Scientist: The target is a nuclear transport factor 2 family protein from the Terrabacteria group: MSTAARAWADTWEGAWPAADTEAVAALYADGARFYSHPFRDRQTPRDYVAWAFAEQVEAECRFGVPIVADDRAAVDWWAVITSVDESVETLAGTSLLRFDSDGRVIEQRDVWATQSGRHELPDWATS

The starting design is an 86-residue minibinder: SIELRIKYSEKIQKALIDILKAEGLIEQDVLSKGGKEVRRTRREYLIKLKRLADDPNATEADFKKAAEEFVKEARKAVKEFVKENS

Computed backbone of the complex, before any changes:
């Protein structure tokens, strides 16, 4: 499970700035339960990511070292997004993950906070 | 339409990935080496697709044309990036 969580984090860290929908979609099992925010309804990972990547013109991000227990993981991340309306926001979030036996994600629940503007990665996010 | 915007946003971003790959590059190479013209080109065309999606008179042909223009401009920007960093 730690290998699957590391692969998930590494893939997202490269794919997000590249807007590589196919690379992200490949991480998920068919029928994976995906929630991009606690107050959003269930989404399909590919559809959500395709929509999200269409809204951004640039992204910078860093993903932390996964915290793993059995088939579950928590990974924090920090992202600075420039949107198509040219606004800049910084997101600080955590993804809660569950994996199947093949290492594909079967459930993801994201929690994050946002602030307008560019905010650099805090010291605690680099440890 | 939002559907066309998403479809063609995926197409141009995949095209850029493919163009970079043909030069032995990935997106991180562009970001780490300050690939300003490559990044500007991507930004400009994503904004253009948004404007097309907001235009009630725009057709899929307009989106396709924008994507074709992007490919030409992206190849030019990547070729210049390679020259500057070789």
């Amino acid at each position: 499970m730690s290998t699957a969580a590391r692969a998930w984090a590494d893939t997202w860290e490269g794919a997000w700035p590249a807007a590589d929908t196919e690379a992200v979609a490949a991480l998920y099992a068919d029928g994976a339960r995906f929630y991009s925010h606690p107050f959003r309804d269930r989404q399909t990972p590919r559809d959500y990511v395709a929509w999200a990547f269409a809204e951004q013109v640039e992204a910078e991000c860093r993903f932390g070292v996964p915290i793993v227990a059995d088939d579950r993981a928590a990974v924090d991340w920090w992202a600075v997004i420039t949107s198509v309306d040219e606004s800049v926001e910084t997101l600080a979030g955590t993804s809660l993950l569950r994996f199947d036996s093949d290492g594909r994600v079967i459930e993801q629940r994201d929690v994050w906070a946002t602030q307008s503007g560019r905010h650099e990665l805090p010291d605690w996010a680099t440890s | 339409s939002i559907e066309l915007r998403i479809k063609y946003s995926e197409k141009i971003q995949k095209a850029l990935i493919d163009i970079l790959k043909a030069e032995g590059l990935i997106e991180q190479d562009v970001l780490s080496k300050g690939g300003k013209e490559v990044r500007r080109t991507r930004r400009e065309y994503l904004i253009k697709l948004k404007r097309l999606a907001d235009d009630p008179n725009a057709t899929e042909a307009d989106f396709k044309k924008a994507a074709e223009e992007f490919v030409k401009e992206a190849r030019k920007a990547v070729k210049e990036f390679v020259k500057e960093n070789s």

Where do they meet?

Colleague: Binder helix 1 lies against target A19, D20, R46, A50, W51, A54 and E55. Helix 2 meets target P17 and A18, while helix 3 reaches P17, V57, E58 and V84. All structures and binding changes here are computed predictions, not laboratory measurements.

Scientist: The first mutant takes I to E at position 2 and S to A at position 9, in helix 1. I2 has no steady contact, and S9 rests on target A54. Gain, loss or no change?

Colleague: A large predicted gain, so both replacements enter the incumbent, the best design so far and the parent of each next mutant. A9 stays on target A54, and binder I47 picks up target E86. Binder E2 and E10 sit near like charges, target E55 and E22 respectively. Alanine may suit both the helix and its nonpolar partner, but neither replacement can be credited separately.

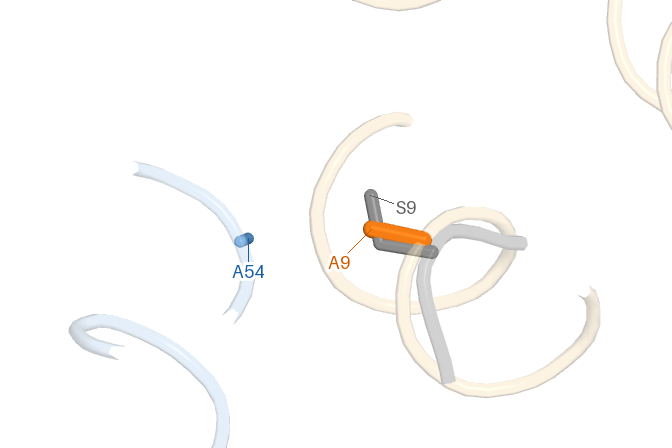
S to A at position 9 beside target A54, with the old side chain gray, the new one orange and the target blue. Each close-up shows one of several predicted models, with close polar atoms joined by dashes; the description keeps to bonds found in a majority of the models.

Scientist: Binder E2 lies near target E55, and R42 in helix 3 grazes target P17 and V57. Does E to D at position 2, with R to Y at position 42, improve affinity?

Colleague: No, predicted affinity is much poorer. No reliable binding arrangement emerges, so contacts cannot tell us which replacement is responsible.

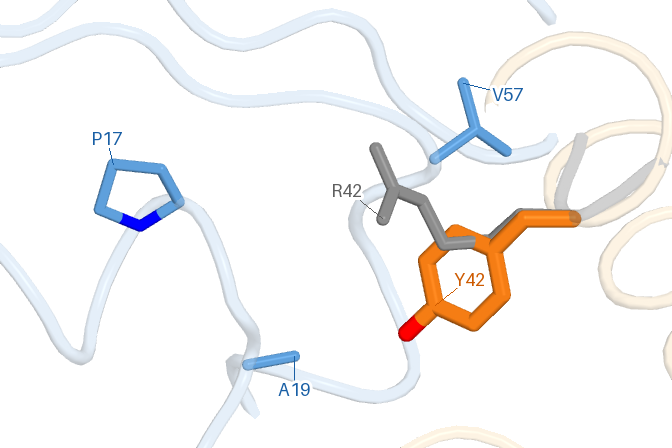
R to Y at position 42, overlaid on the earlier pose with target P17, A19 and V57.

Scientist: L46 in helix 3 sits against target V57. Does L to V at position 46 gain or lose affinity?

Colleague: It loses a great deal of predicted affinity, and the binder's placement becomes uncertain. Valine is shorter and less favorable in a helix, so it may fail to fill this nonpolar contact.

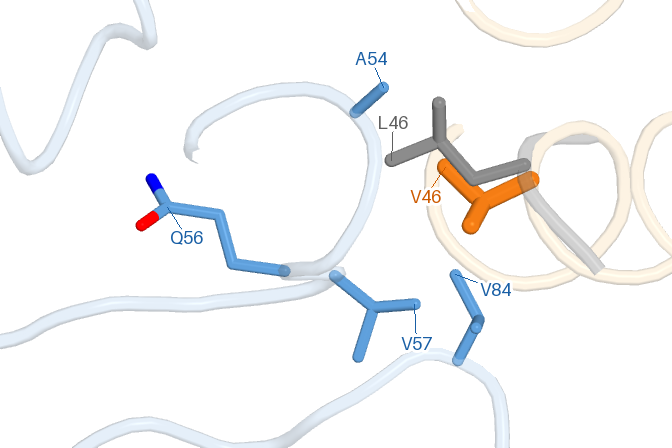
L to V at position 46, overlaid on the earlier pose with target A54, Q56, V57 and V84.

Scientist: Q13 in helix 1 touches target A19. Would you label Q to N at position 13 gain, loss or neutral?

Colleague: A predicted gain, and this mutant becomes the incumbent. N13 still touches target A19, and binder I6 adds target A54. The shorter amide may let helix 1 settle more snugly.

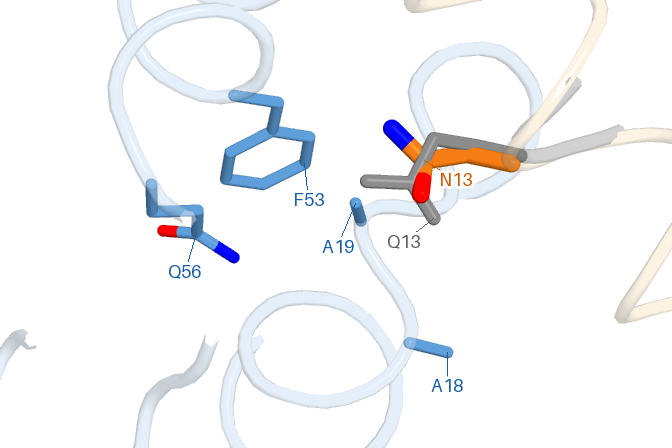
Q to N at position 13, with target A18, A19, F53 and Q56.

Scientist: In helix 1, R5 leans on target A54, hydrogen-bonds to its backbone and forms a salt bridge with target E55. I6 covers target A50, W51 and A54. After R to K at position 5 and I to H at position 6, how well does it bind?

Colleague: Probably far less well, as no convincing complex is predicted. Lysine keeps the charge but has fewer hydrogen-bond donors, and histidine brings polarity to a nonpolar patch. Either could be at fault.

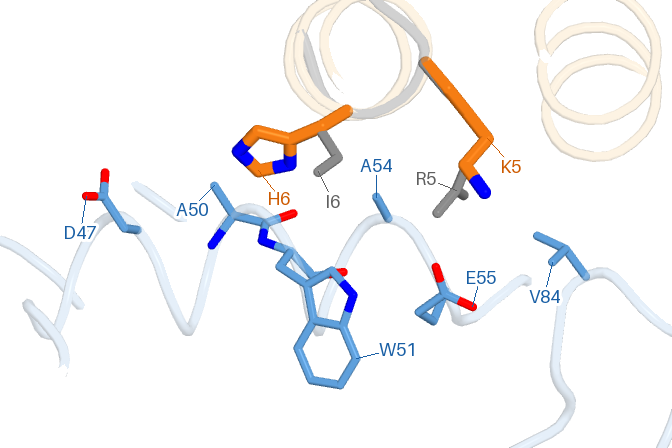
R to K at position 5 and I to H at position 6, overlaid on the earlier pose near target A50, W51, A54 and E55.

Scientist: Binder A22, in helix 1, has no lasting target contact. Gain, loss or no change from A to E at position 22?

Colleague: Essentially no predicted change, so the incumbent keeps alanine. The glutamate finds no partner either, presumably because it lies outside the interface.

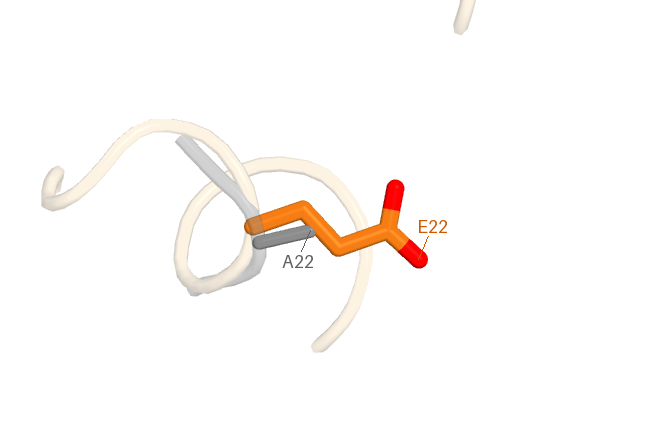
A to E at binder position 22, with no target residue close enough to draw.

Scientist: Back to I6, on target A50, W51 and A54. Does I to L at position 6 give better affinity than the incumbent has?

Colleague: No, much poorer predicted affinity. Leucine retains only target W51, and binder E10 loses target T21. The two side chains are equally large and similarly hydrophobic, which suggests that the position of the branch matters.

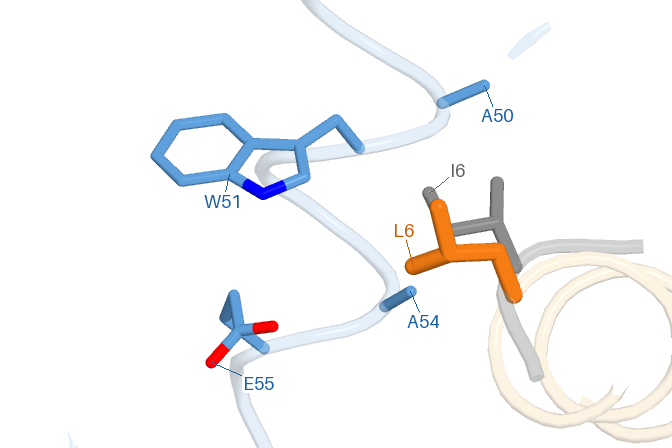
I to L at position 6, with target A50, W51, A54 and E55.

Scientist: E27 in helix 2 rests on target P17 and A18, and R39 in helix 3 pairs with target E58. Explain whether E to Y at position 27, with R to D at position 39, gains or loses affinity.

Colleague: It is predicted to lose heavily. Y27 keeps both neighbors, but D39 turns a salt bridge into a meeting of negative charges, and binder I17 loses target A18. Repulsion is a plausible cause, though the tyrosine may contribute.

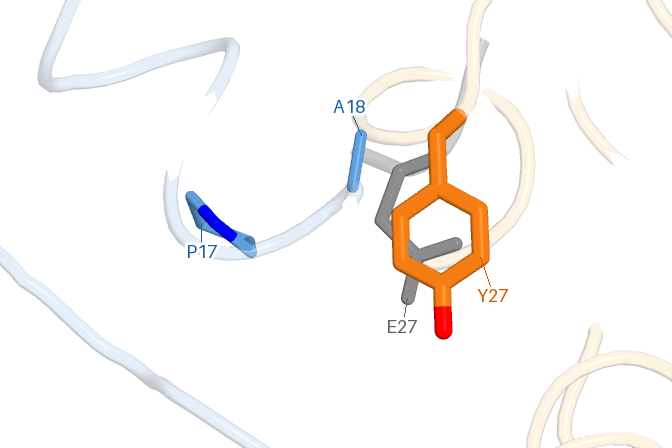
E to Y at position 27, with target P17 and A18.

Scientist: I17 in helix 1 contacts target A18 and D20. Is I to F at position 17 a gain, a loss or neutral?

Colleague: A large predicted loss. F17 holds no steady contact, binder I6 and E10 lose target A54 and T21 respectively, and binder E27 nears the like-charged target D20. Binder L31 does pick up target P17 and A18, but the ring may be too bulky for isoleucine's place.

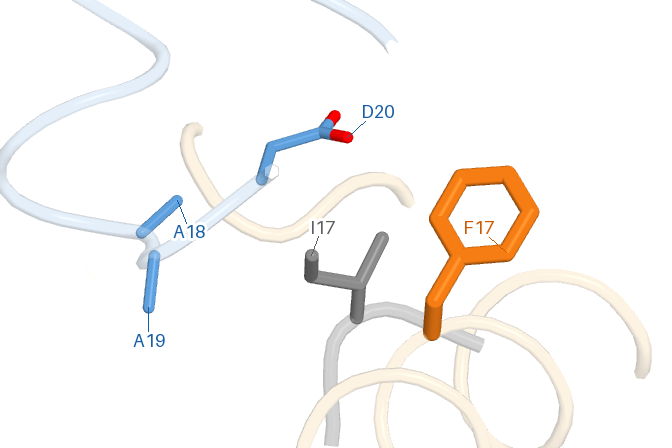
I to F at position 17, with target A18, A19 and D20.

Scientist: Binder R42 only brushes target P17 and V57. After R to Y at position 42 alone, how well does it bind?

Colleague: Probably much less well, with no dependable fit predicted. This replacement is therefore damaging even without a change at position 2, which arginine's light contacts do not explain.

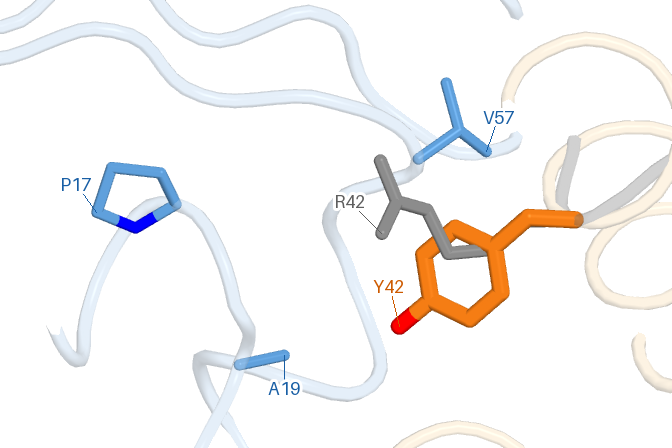
R to Y at position 42 alone, overlaid on the earlier pose with target P17, A19 and V57.

Scientist: At that same light contact, gain, loss or no change from R to Q at position 42?

Colleague: A large computed loss, again without a trustworthy placement. Glutamine is flexible and polar, so ring bulk cannot be the whole story. Arginine's charge or reach may matter beside this acidic site.

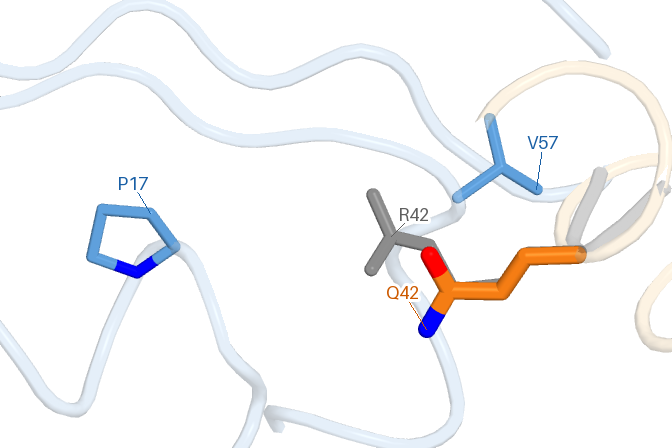
R to Q at position 42, overlaid on the earlier pose with target P17 and V57.

Scientist: Binder E2 is near target E55, and E27 lies on target P17 and A18. Does E to D at both positions 2 and 27 improve affinity?

Colleague: No, predicted affinity is poorer. Neither aspartate holds a contact, and the binder shifts. Among other changes, N13 hydrogen-bonds to the backbone of target F53, while I6 leaves target A50 and A54. Lost reach at position 27 could be responsible, but the effects are not separated.

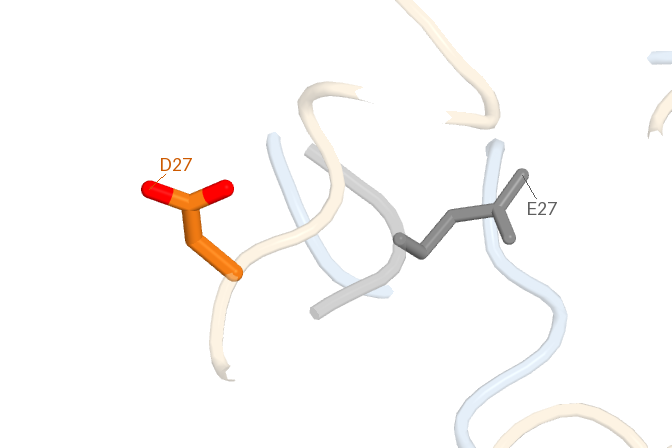
E to D at position 27, with the old binder overlaid on the new pose and no target residue close enough to draw.

Scientist: Binder R5 engages target A54 and E55. Does R to M at position 5 gain or lose affinity?

Colleague: Predicted affinity falls sharply, leaving no well-defined complex. Methionine is long but can supply neither the salt bridge nor the hydrogen bond to the backbone, which likely explains the loss.

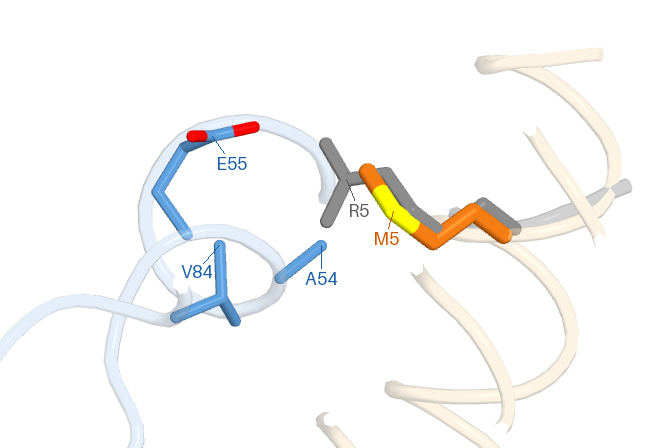
R to M at position 5, overlaid on the earlier pose with target A54, E55 and V84.

Scientist: Take R to H at position 5, beside target A54 and E55, with R to F at position 42, skimming target P17 and V57. How would you label that mutant?

Colleague: A large predicted loss, with the docking unresolved. Histidine is short and mostly uncharged, and phenylalanine is nonpolar. Both positions are sensitive individually, so either replacement might suffice.

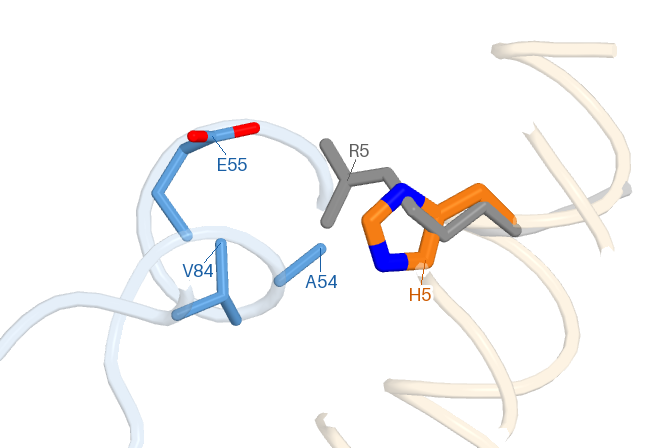
R to H at position 5, overlaid on the earlier pose with target A54, E55 and V84.

Scientist: Binder E2 still sits by the like-charged target E55. After E to Y at position 2, how well does it bind?

Colleague: About as well as before, by prediction, so the incumbent stands. Y2 lies against target W51 and hydrogen-bonds to both W51 and E55, while binder I6 loses target A54. These changes may cancel, so new contacts need not mean a better design.

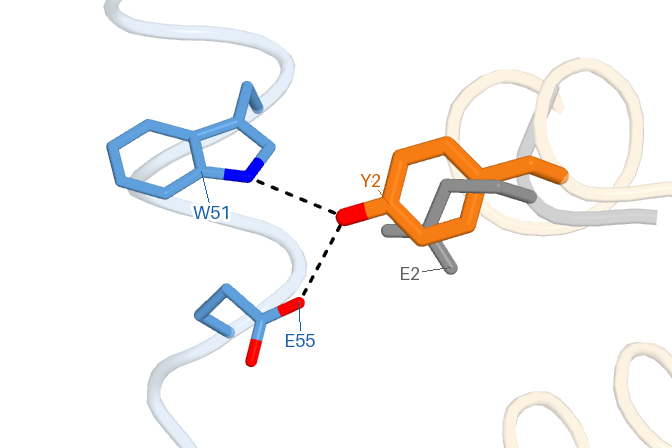
E to Y at position 2, with target W51 and E55.

Scientist: In helix 1, I6 spans target A50, W51 and A54, and K14 touches target E22. Gain, loss or no change from I to M at position 6 with K to H at position 14?

Colleague: A predicted loss. M6 keeps target W51 and A54 but misses A50, and H14 stays on target E22. Binder L31 gains target P17, while E10 loses target T21. Looser packing or less positive charge could be responsible.

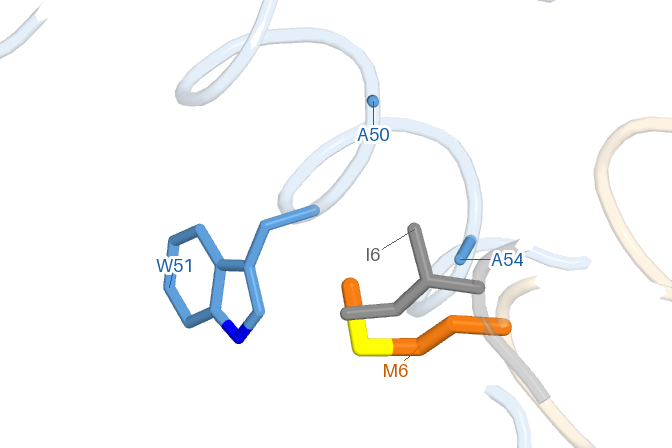
I to M at position 6, with target A50, W51 and A54.

Scientist: Binder L46 meets target V57. Does L to F at position 46 give better affinity?

Colleague: No, poorer modelled affinity. F46 reaches target A54 as well as V57, binder R42 hydrogen-bonds to the V57 backbone, and R39 presses against target E58. Binder I47, however, loses target E86. The ring may nudge helix 3, though the contacts do not clearly explain the result.

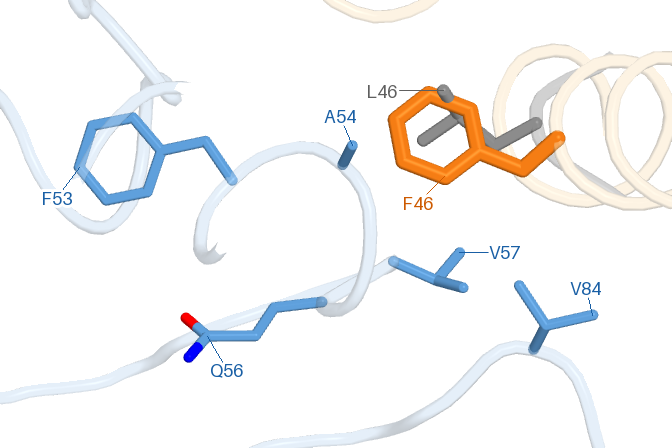
L to F at position 46, with target F53, A54, Q56, V57 and V84.

Scientist: Binder I17 rests on target A18 and D20. Explain whether I to N at position 17 gains or loses affinity.

Colleague: It is expected to lose a lot. N17 has no stable partner and the binder shifts, taking I6 off target A54 and E27 off target P17. Together with the phenylalanine result, this suggests a need for a medium-sized nonpolar side chain.

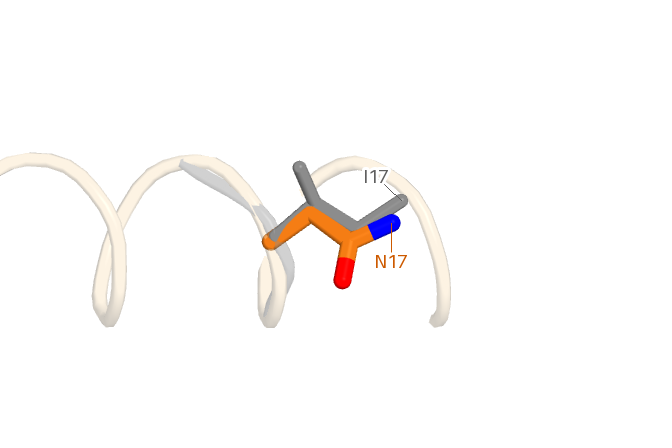
I to N at position 17, with the old binder overlaid on the new pose and no target residue close enough to draw.

Scientist: And I to S at position 6, where isoleucine covers target A50, W51 and A54: gain, loss or neutral?

Colleague: A large predicted loss, with no credible bound arrangement. Serine is probably too small and polar to cover that patch.

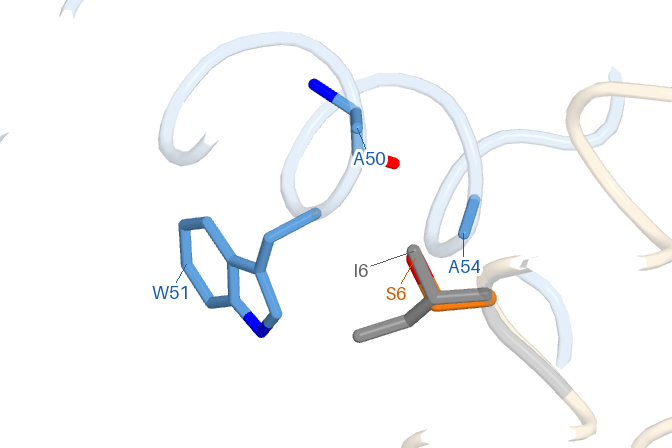
I to S at position 6, overlaid on the earlier pose with target A50, W51 and A54.

Scientist: Which design is best overall?

Colleague: The incumbent, carrying I to E at position 2, S to A at position 9 and Q to N at position 13. It is predicted to bind far better than the start, with a confidently modelled interface: SEELRIKYAEKINKALIDILKAEGLIEQDVLSKGGKEVRRTRREYLIKLKRLADDPNATEADFKKAAEEFVKEARKAVKEFVKENS

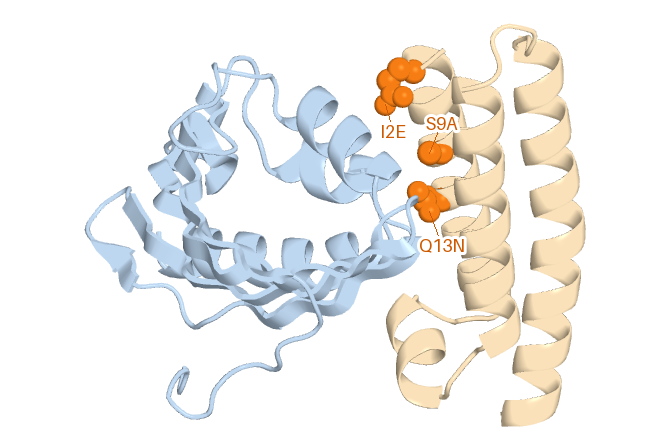
The final complex, with the target pale blue, the binder pale orange and side chains that differ from the start as orange spheres.

Scientist: What does this target want from a binder?

Colleague: The predictions favor a closely fitted helix 1: arginine at 5 for target A54 and E55, isoleucine at 6 for target A50, W51 and A54, a short amide at 13 by target A19, and isoleucine at 17 on target A18 and D20. Binder A9 and E2 are favored as a pair, although position 2 also accepts tyrosine.

In helix 3, they favor arginine at 42, despite its faint contacts, and leucine at 46 against target V57. Binder E27 on target P17 and A18, and R39 paired with target E58, look worth keeping, though the evidence comes only from double replacements. The predictions argue against removing the arginines at 5 and 42, or reshaping the nonpolar side chains at 6, 17 and 46, where even a conservative replacement can be costly.